Side-chain replacements in a minibinder against a bacterial four helix bundle protein

The target, a bacterial four helix bundle protein, has this sequence: MPGNAVLYKSFQFAVRIVKLSQHLVKNKKEFVLSKQLLRSGTSIGANVNEAQSAQSHADFIAKMAIASKEARETHYWLLLLCETDYLNSNDSHVLSLLEQSEELIKLIVAIVKSAQQNQTK

The starting design is a minibinder of 65 residues: SEKEKDKEELLKYAEELYERMKKRGSRLPKEFSLEEHKKILENAFDSEDEEGRKAKVELFKNFLK

The target site is mostly helical. Its hydrophobic center, formed by Val32, Leu33, Tyr76, Trp77, Leu79 and Leu80, is bordered by polar Lys35, Gln36, Arg72, Glu83 and Glu102. All structures and binding outcomes here are computed, not measured. Each round modifies the best design so far, called the reference, and is judged against it. Below, residues belong to the binder unless assigned to the target.

Round 1 tries R27K/H37L. Arg27 in helix 2 touches target Leu98 and forms a salt bridge with target Glu102, while His37 in helix 3 lies against target Tyr76 and hydrogen bonds to it. Relative to the reference, the pair is predicted to be highly detrimental to binding. The variant cannot be placed reliably on the target, and this round cannot apportion blame between the replacements. Both are dropped.

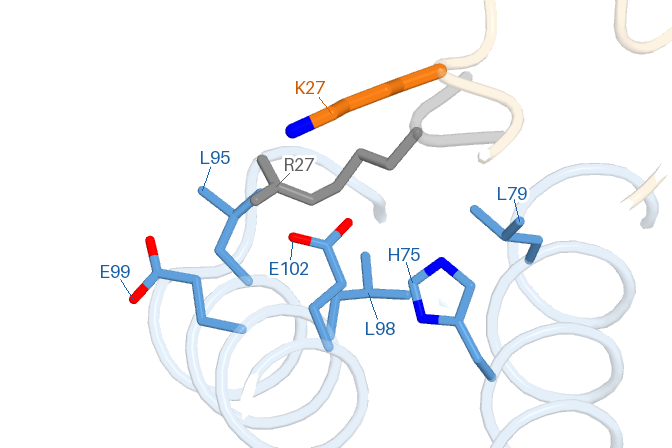
R27K near target Leu98 and Glu102, with the old side chain gray, the new one orange and target residues blue. In every panel, a dashed line is a polar contact in that particular model; the text counts only contacts that most of the models share.

Round 2 makes L41A in helix 3, where Leu41 rests on target Tyr76 and Trp77. The replacement seems to diminish predicted affinity and is discarded. No dependable bound arrangement emerges, perhaps because alanine is too short to cover these aromatic rings.

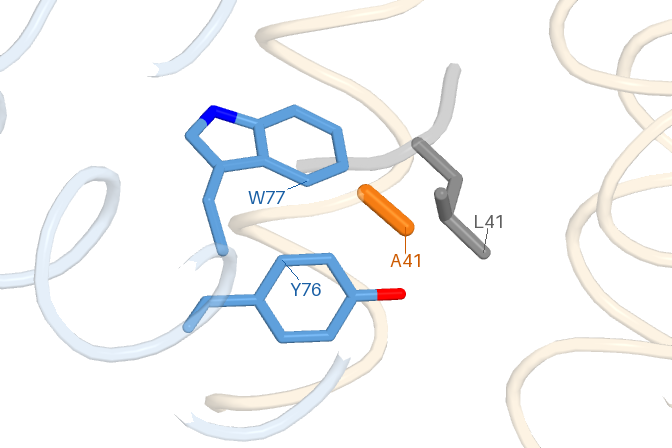
L41A beside target Tyr76 and Trp77.

Round 3 returns to the same leucine over target Tyr76 and Trp77. The binder is modified through L41M, and its computed affinity rises, making this variant the reference. Met41 contacts target Trp77, and Phe63 loses touch with target Glu83. Methionine preserves the hydrophobic bulk that alanine lacks, but the contacts do not explain its advantage over leucine here.

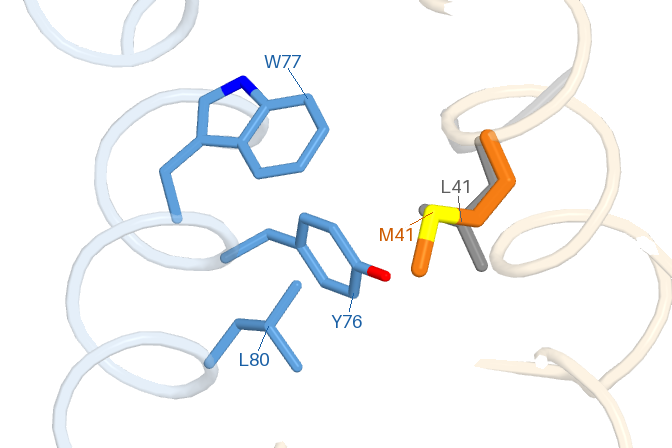
L41M with target Tyr76, Trp77 and Leu80.

Round 4 tests R24Q in helix 1, where Arg24 leans on target Glu83 and pairs with its charge. The change seems to hurt predicted binding, so arginine stays. Gln24 only grazes that glutamate, while Glu36 gains a salt bridge to target Arg72. Losing the charge pair at position 24 may be costly in this particular design.

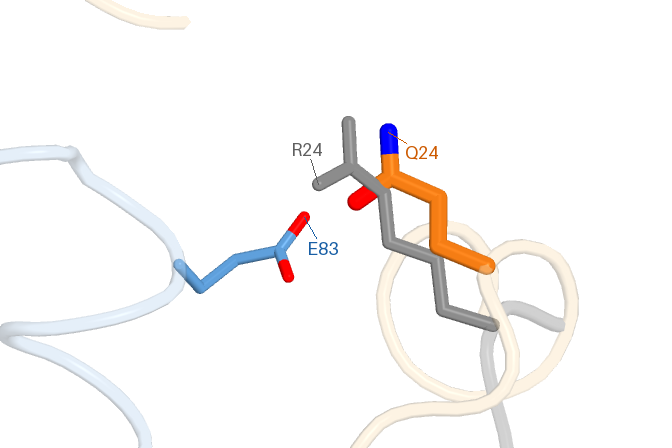
R24Q next to target Glu83.

Round 5 makes F60I in helix 4, where Phe60 sits against target Leu33 and Leu80. Once it is introduced, the modeled interaction weakens greatly, and the reference stands. Ile60 just brushes target Leu80, although Ser26 and Phe63 pick up contacts with target Glu83. The smaller, branched side chain probably cannot span the two leucines as the ring does.

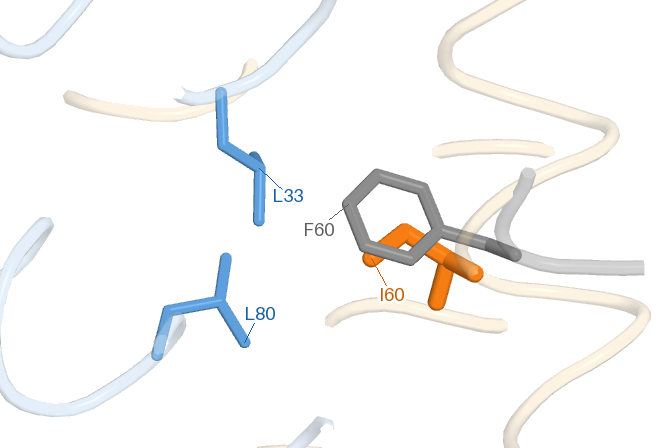
F60I with target Leu33 and Leu80.

Round 6 takes H37L alone, replacing the histidine that touches and hydrogen bonds to target Tyr76. The affinity prediction is a steep decline from the reference, so histidine is retained. Leu37 still meets the tyrosine but offers no hydrogen bond, and Arg27 leaves target Leu98. The polar bond therefore appears important. H37L could account for the result of round 1, leaving the effect of R27K unknown.

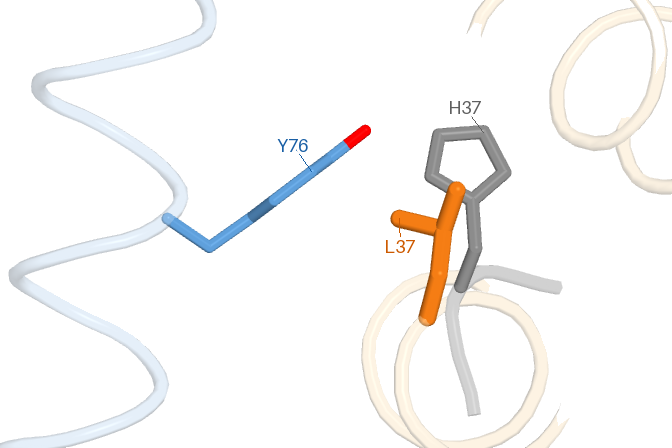
H37L beside target Tyr76.

Round 7 introduces K56M in helix 4, where Lys56 lies along target Val32 and Gln36. The replacement is expected to benefit binding and joins the reference. Met56 keeps only the valine contact, and Arg24 fits less closely against target Glu83 while keeping its salt bridge. An uncharged chain of similar length plausibly suits the nonpolar valine, since partly burying a charge costs energy.

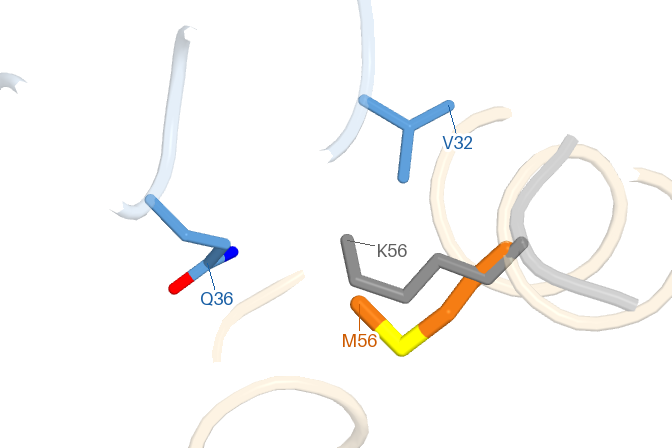
K56M with target Val32 and Gln36.

Round 8 tries N43M in helix 3, where Asn43 scarcely reaches target Lys69. This seems to lower computed affinity and is not kept. Met43 finds no lasting partner, though Arg24 settles back against target Glu83. The contacts offer no clear cause, but a hydrophobic group left in solvent may be unfavorable.

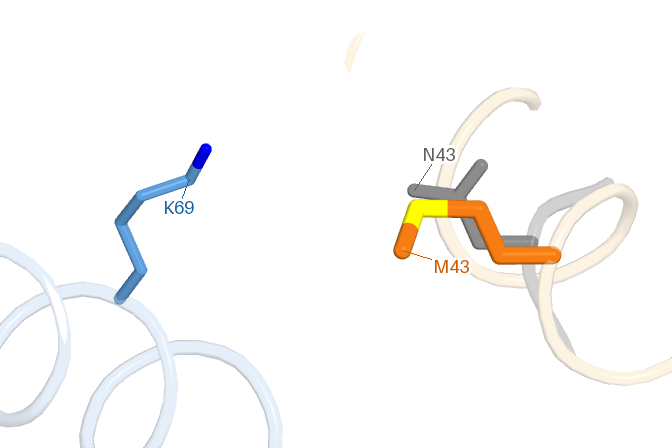
N43M near target Lys69.

Round 9 combines R24F/L28R. Arg24 has its salt bridge to target Glu83, and Leu28 in helix 2 touches target Leu79. With both replacements, predicted affinity holds about steady, and the reference is unchanged. Phe24 skims the glutamate, and Arg28 maintains the leucine contact. Glu31 gains hydrogen bonds with target Arg72 and His75 but approaches the like charge of target Glu102, while Arg27 and Pro29 release target Leu98 and His75, respectively. Gains and losses may cancel.

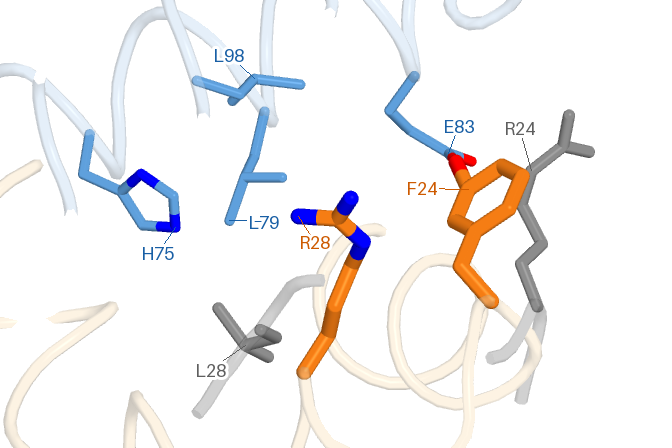
R24F/L28R among target His75, Leu79, Glu83 and Leu98.

Round 10 tests E9K/P29S. Glu9 in helix 1 has no stable contact with the target, and Pro29 in helix 2 rests on target His75. The change seems to help predicted binding greatly, and both replacements enter the reference.

Neither Lys9 nor Ser29 consistently touches the target, but other contacts shift. Arg24 hydrogen bonds to the backbone of target Glu83, Ser26 meets that same residue, and Arg27 reaches target Leu79. Leu17 and Met21 draw away from target Leu80, and Met21 also from target Leu79. Removing a rigid proline may let the region around helix 2 reseat, or the charge reversal may contribute from a distance. Neither replacement can be credited alone.

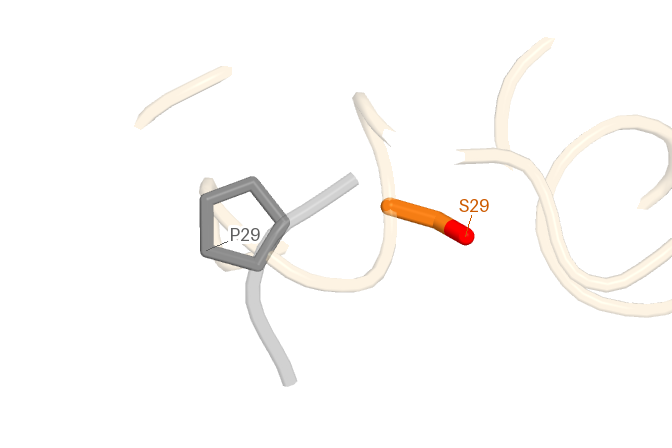
P29S, with the earlier binder superimposed on the variant's pose.

Round 11 makes L17F/F32Y. Leu17 in helix 1 now only grazes target Leu80, while the loop residue Phe32 nestles among target Arg72, His75, Tyr76 and Leu79. Once the pair is introduced, the computed interaction persists at about the same strength, and neither is adopted. Phe17 reaches target Leu80 and Thr84, and Tyr32 hydrogen bonds to target His75 and the backbone of target Arg72. However, Arg24 and Glu31 lose hydrogen bonds and Phe60 leaves target Leu33, which may offset the additions.

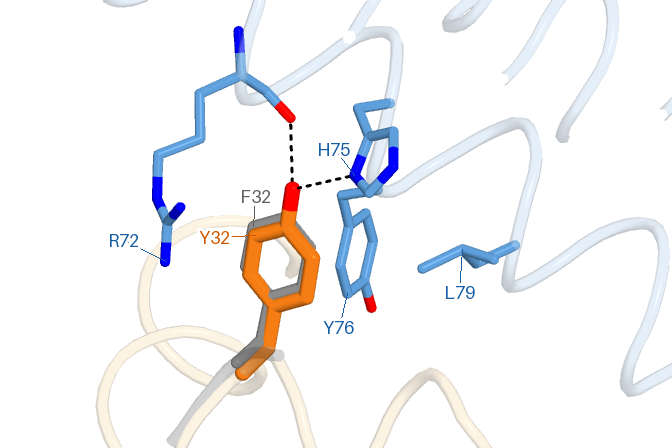
F32Y with target Arg72, His75, Tyr76 and Leu79.

Round 12 tries R24V/E36D. Arg24 engages both the backbone and the charge of target Glu83, and Glu36 in helix 3 pairs with target Arg72. The affinity prediction shows no real departure from the reference, which stays. Asp36 preserves its salt bridge, whereas Val24 has no persistent contact. The arginine's bonds thus look dispensable in this setting, unless E36D compensates.

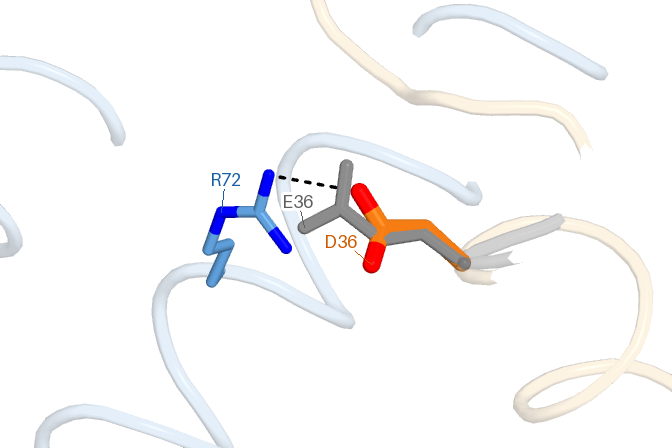
E36D beside target Arg72.

Round 13 places E48G in a loop, where Glu48 forms a close salt bridge with target Lys35 and a hydrogen bond with target Gln36. The replacement is predicted to be roughly neutral for binding and is set aside. Gly48 loses these contacts, and Ser47 also loses its hydrogen bond to target Gln36. Such polar bonds may add little because water competes for them.

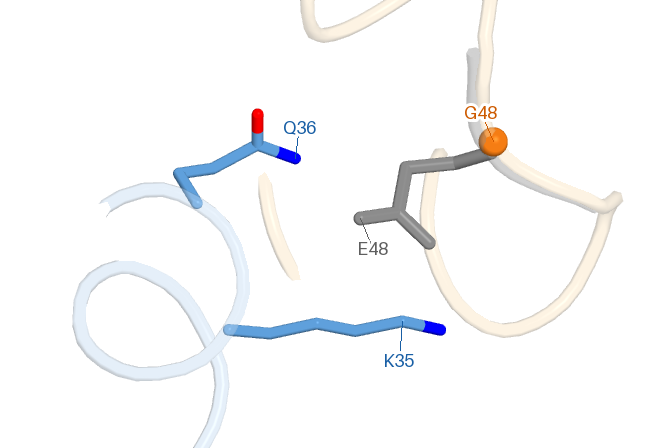
E48G near target Lys35 and Gln36.

Round 14 tests the reversal M41L, with Met41 now covering target Tyr76 and Trp77. It seems to leave modeled affinity intact, and methionine remains. Leu41 touches both rings, while Ser47 lets go of target Gln36. Methionine's earlier advantage apparently depends on the surrounding design.

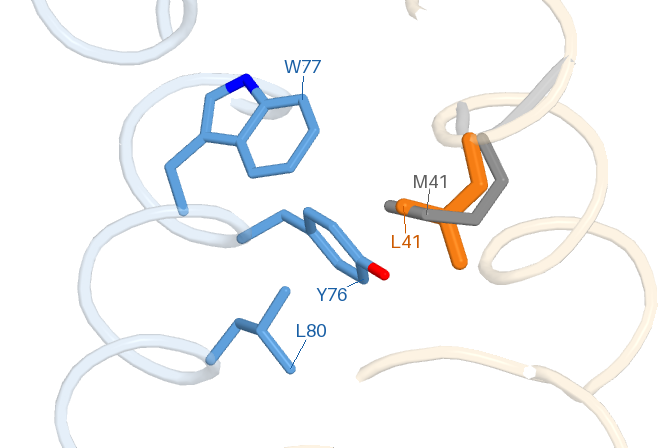
M41L with target Tyr76, Trp77 and Leu80.

Round 15 revisits Glu48, the partner of target Lys35 and Gln36. The binder is modified through E48M, and its predicted affinity stays about level, so the reference is kept. Met48 lies against target Gln36, while Ile40, Ser47 and Phe60 lose contacts with target Glu73, Gln36 and Leu80, respectively. As with glycine, the salt bridge here appears optional.

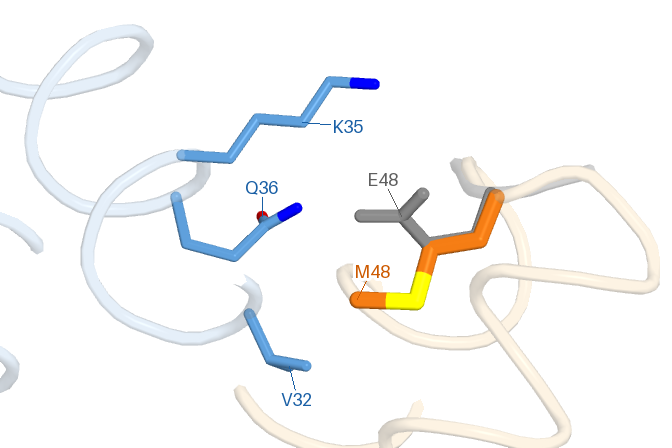
E48M near target Val32, Lys35 and Gln36.

Round 16 makes M21N in helix 1, where Met21 touches target Glu83. The change seems to do essentially nothing to predicted binding and is not carried forward. Asn21 keeps the contact, and Asn21, Ser26 and Leu28 gain hydrogen bonds with that glutamate as Arg24 gives up its hydrogen bond and salt bridge. One polar network probably substitutes for another.

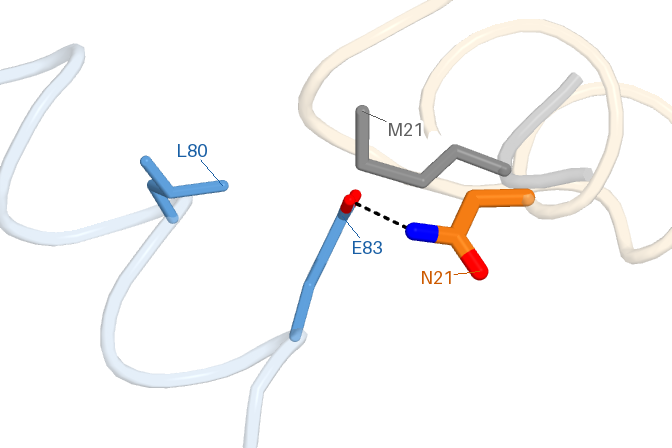
M21N beside target Leu80 and Glu83.

The best design overall comes from round 10 and carries E9K/P29S/L41M/K56M. It is predicted to bind far better than the start, with a confidently modeled interface. Its sequence is: SEKEKDKEKLLKYAEELYERMKKRGSRLSKEFSLEEHKKIMENAFDSEDEEGRKAMVELFKNFLK

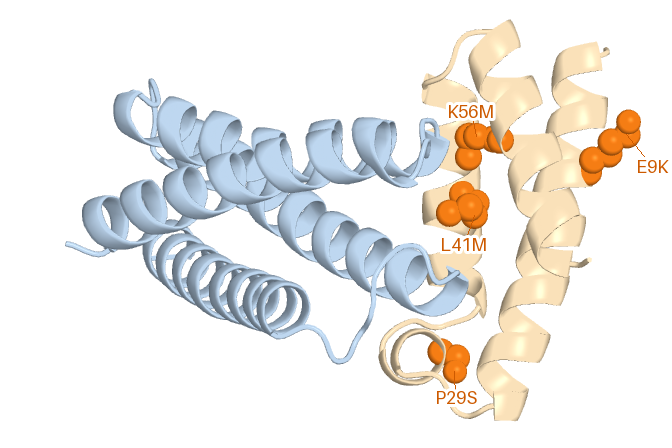
The whole final complex, with the target pale blue, the binder pale orange and side chains that differ from the start as orange spheres.

The predictions favor a binder that covers the target's hydrophobic center with substantial side chains: phenylalanine at 60 across target Leu33 and Leu80, methionine or leucine at 41 on target Tyr76 and Trp77, and methionine rather than lysine at 56 by target Val32. They also favor histidine at 37, hydrogen bonded to target Tyr76, and Lys9 together with Ser29, though neither holds a direct contact. Leu28, Phe32, Ile40, Leu59 and Phe63 complete the modeled hydrophobic face, but none is tested alone.

The polar border is more forgiving. Positions 21 and 48 accept other side chains, and Arg24 is preferred to glutamine yet replaceable in later paired changes. The predictions argue against alanine at 41, isoleucine at 60, leucine at 37 and a methionine at 43 that has no target surface to cover.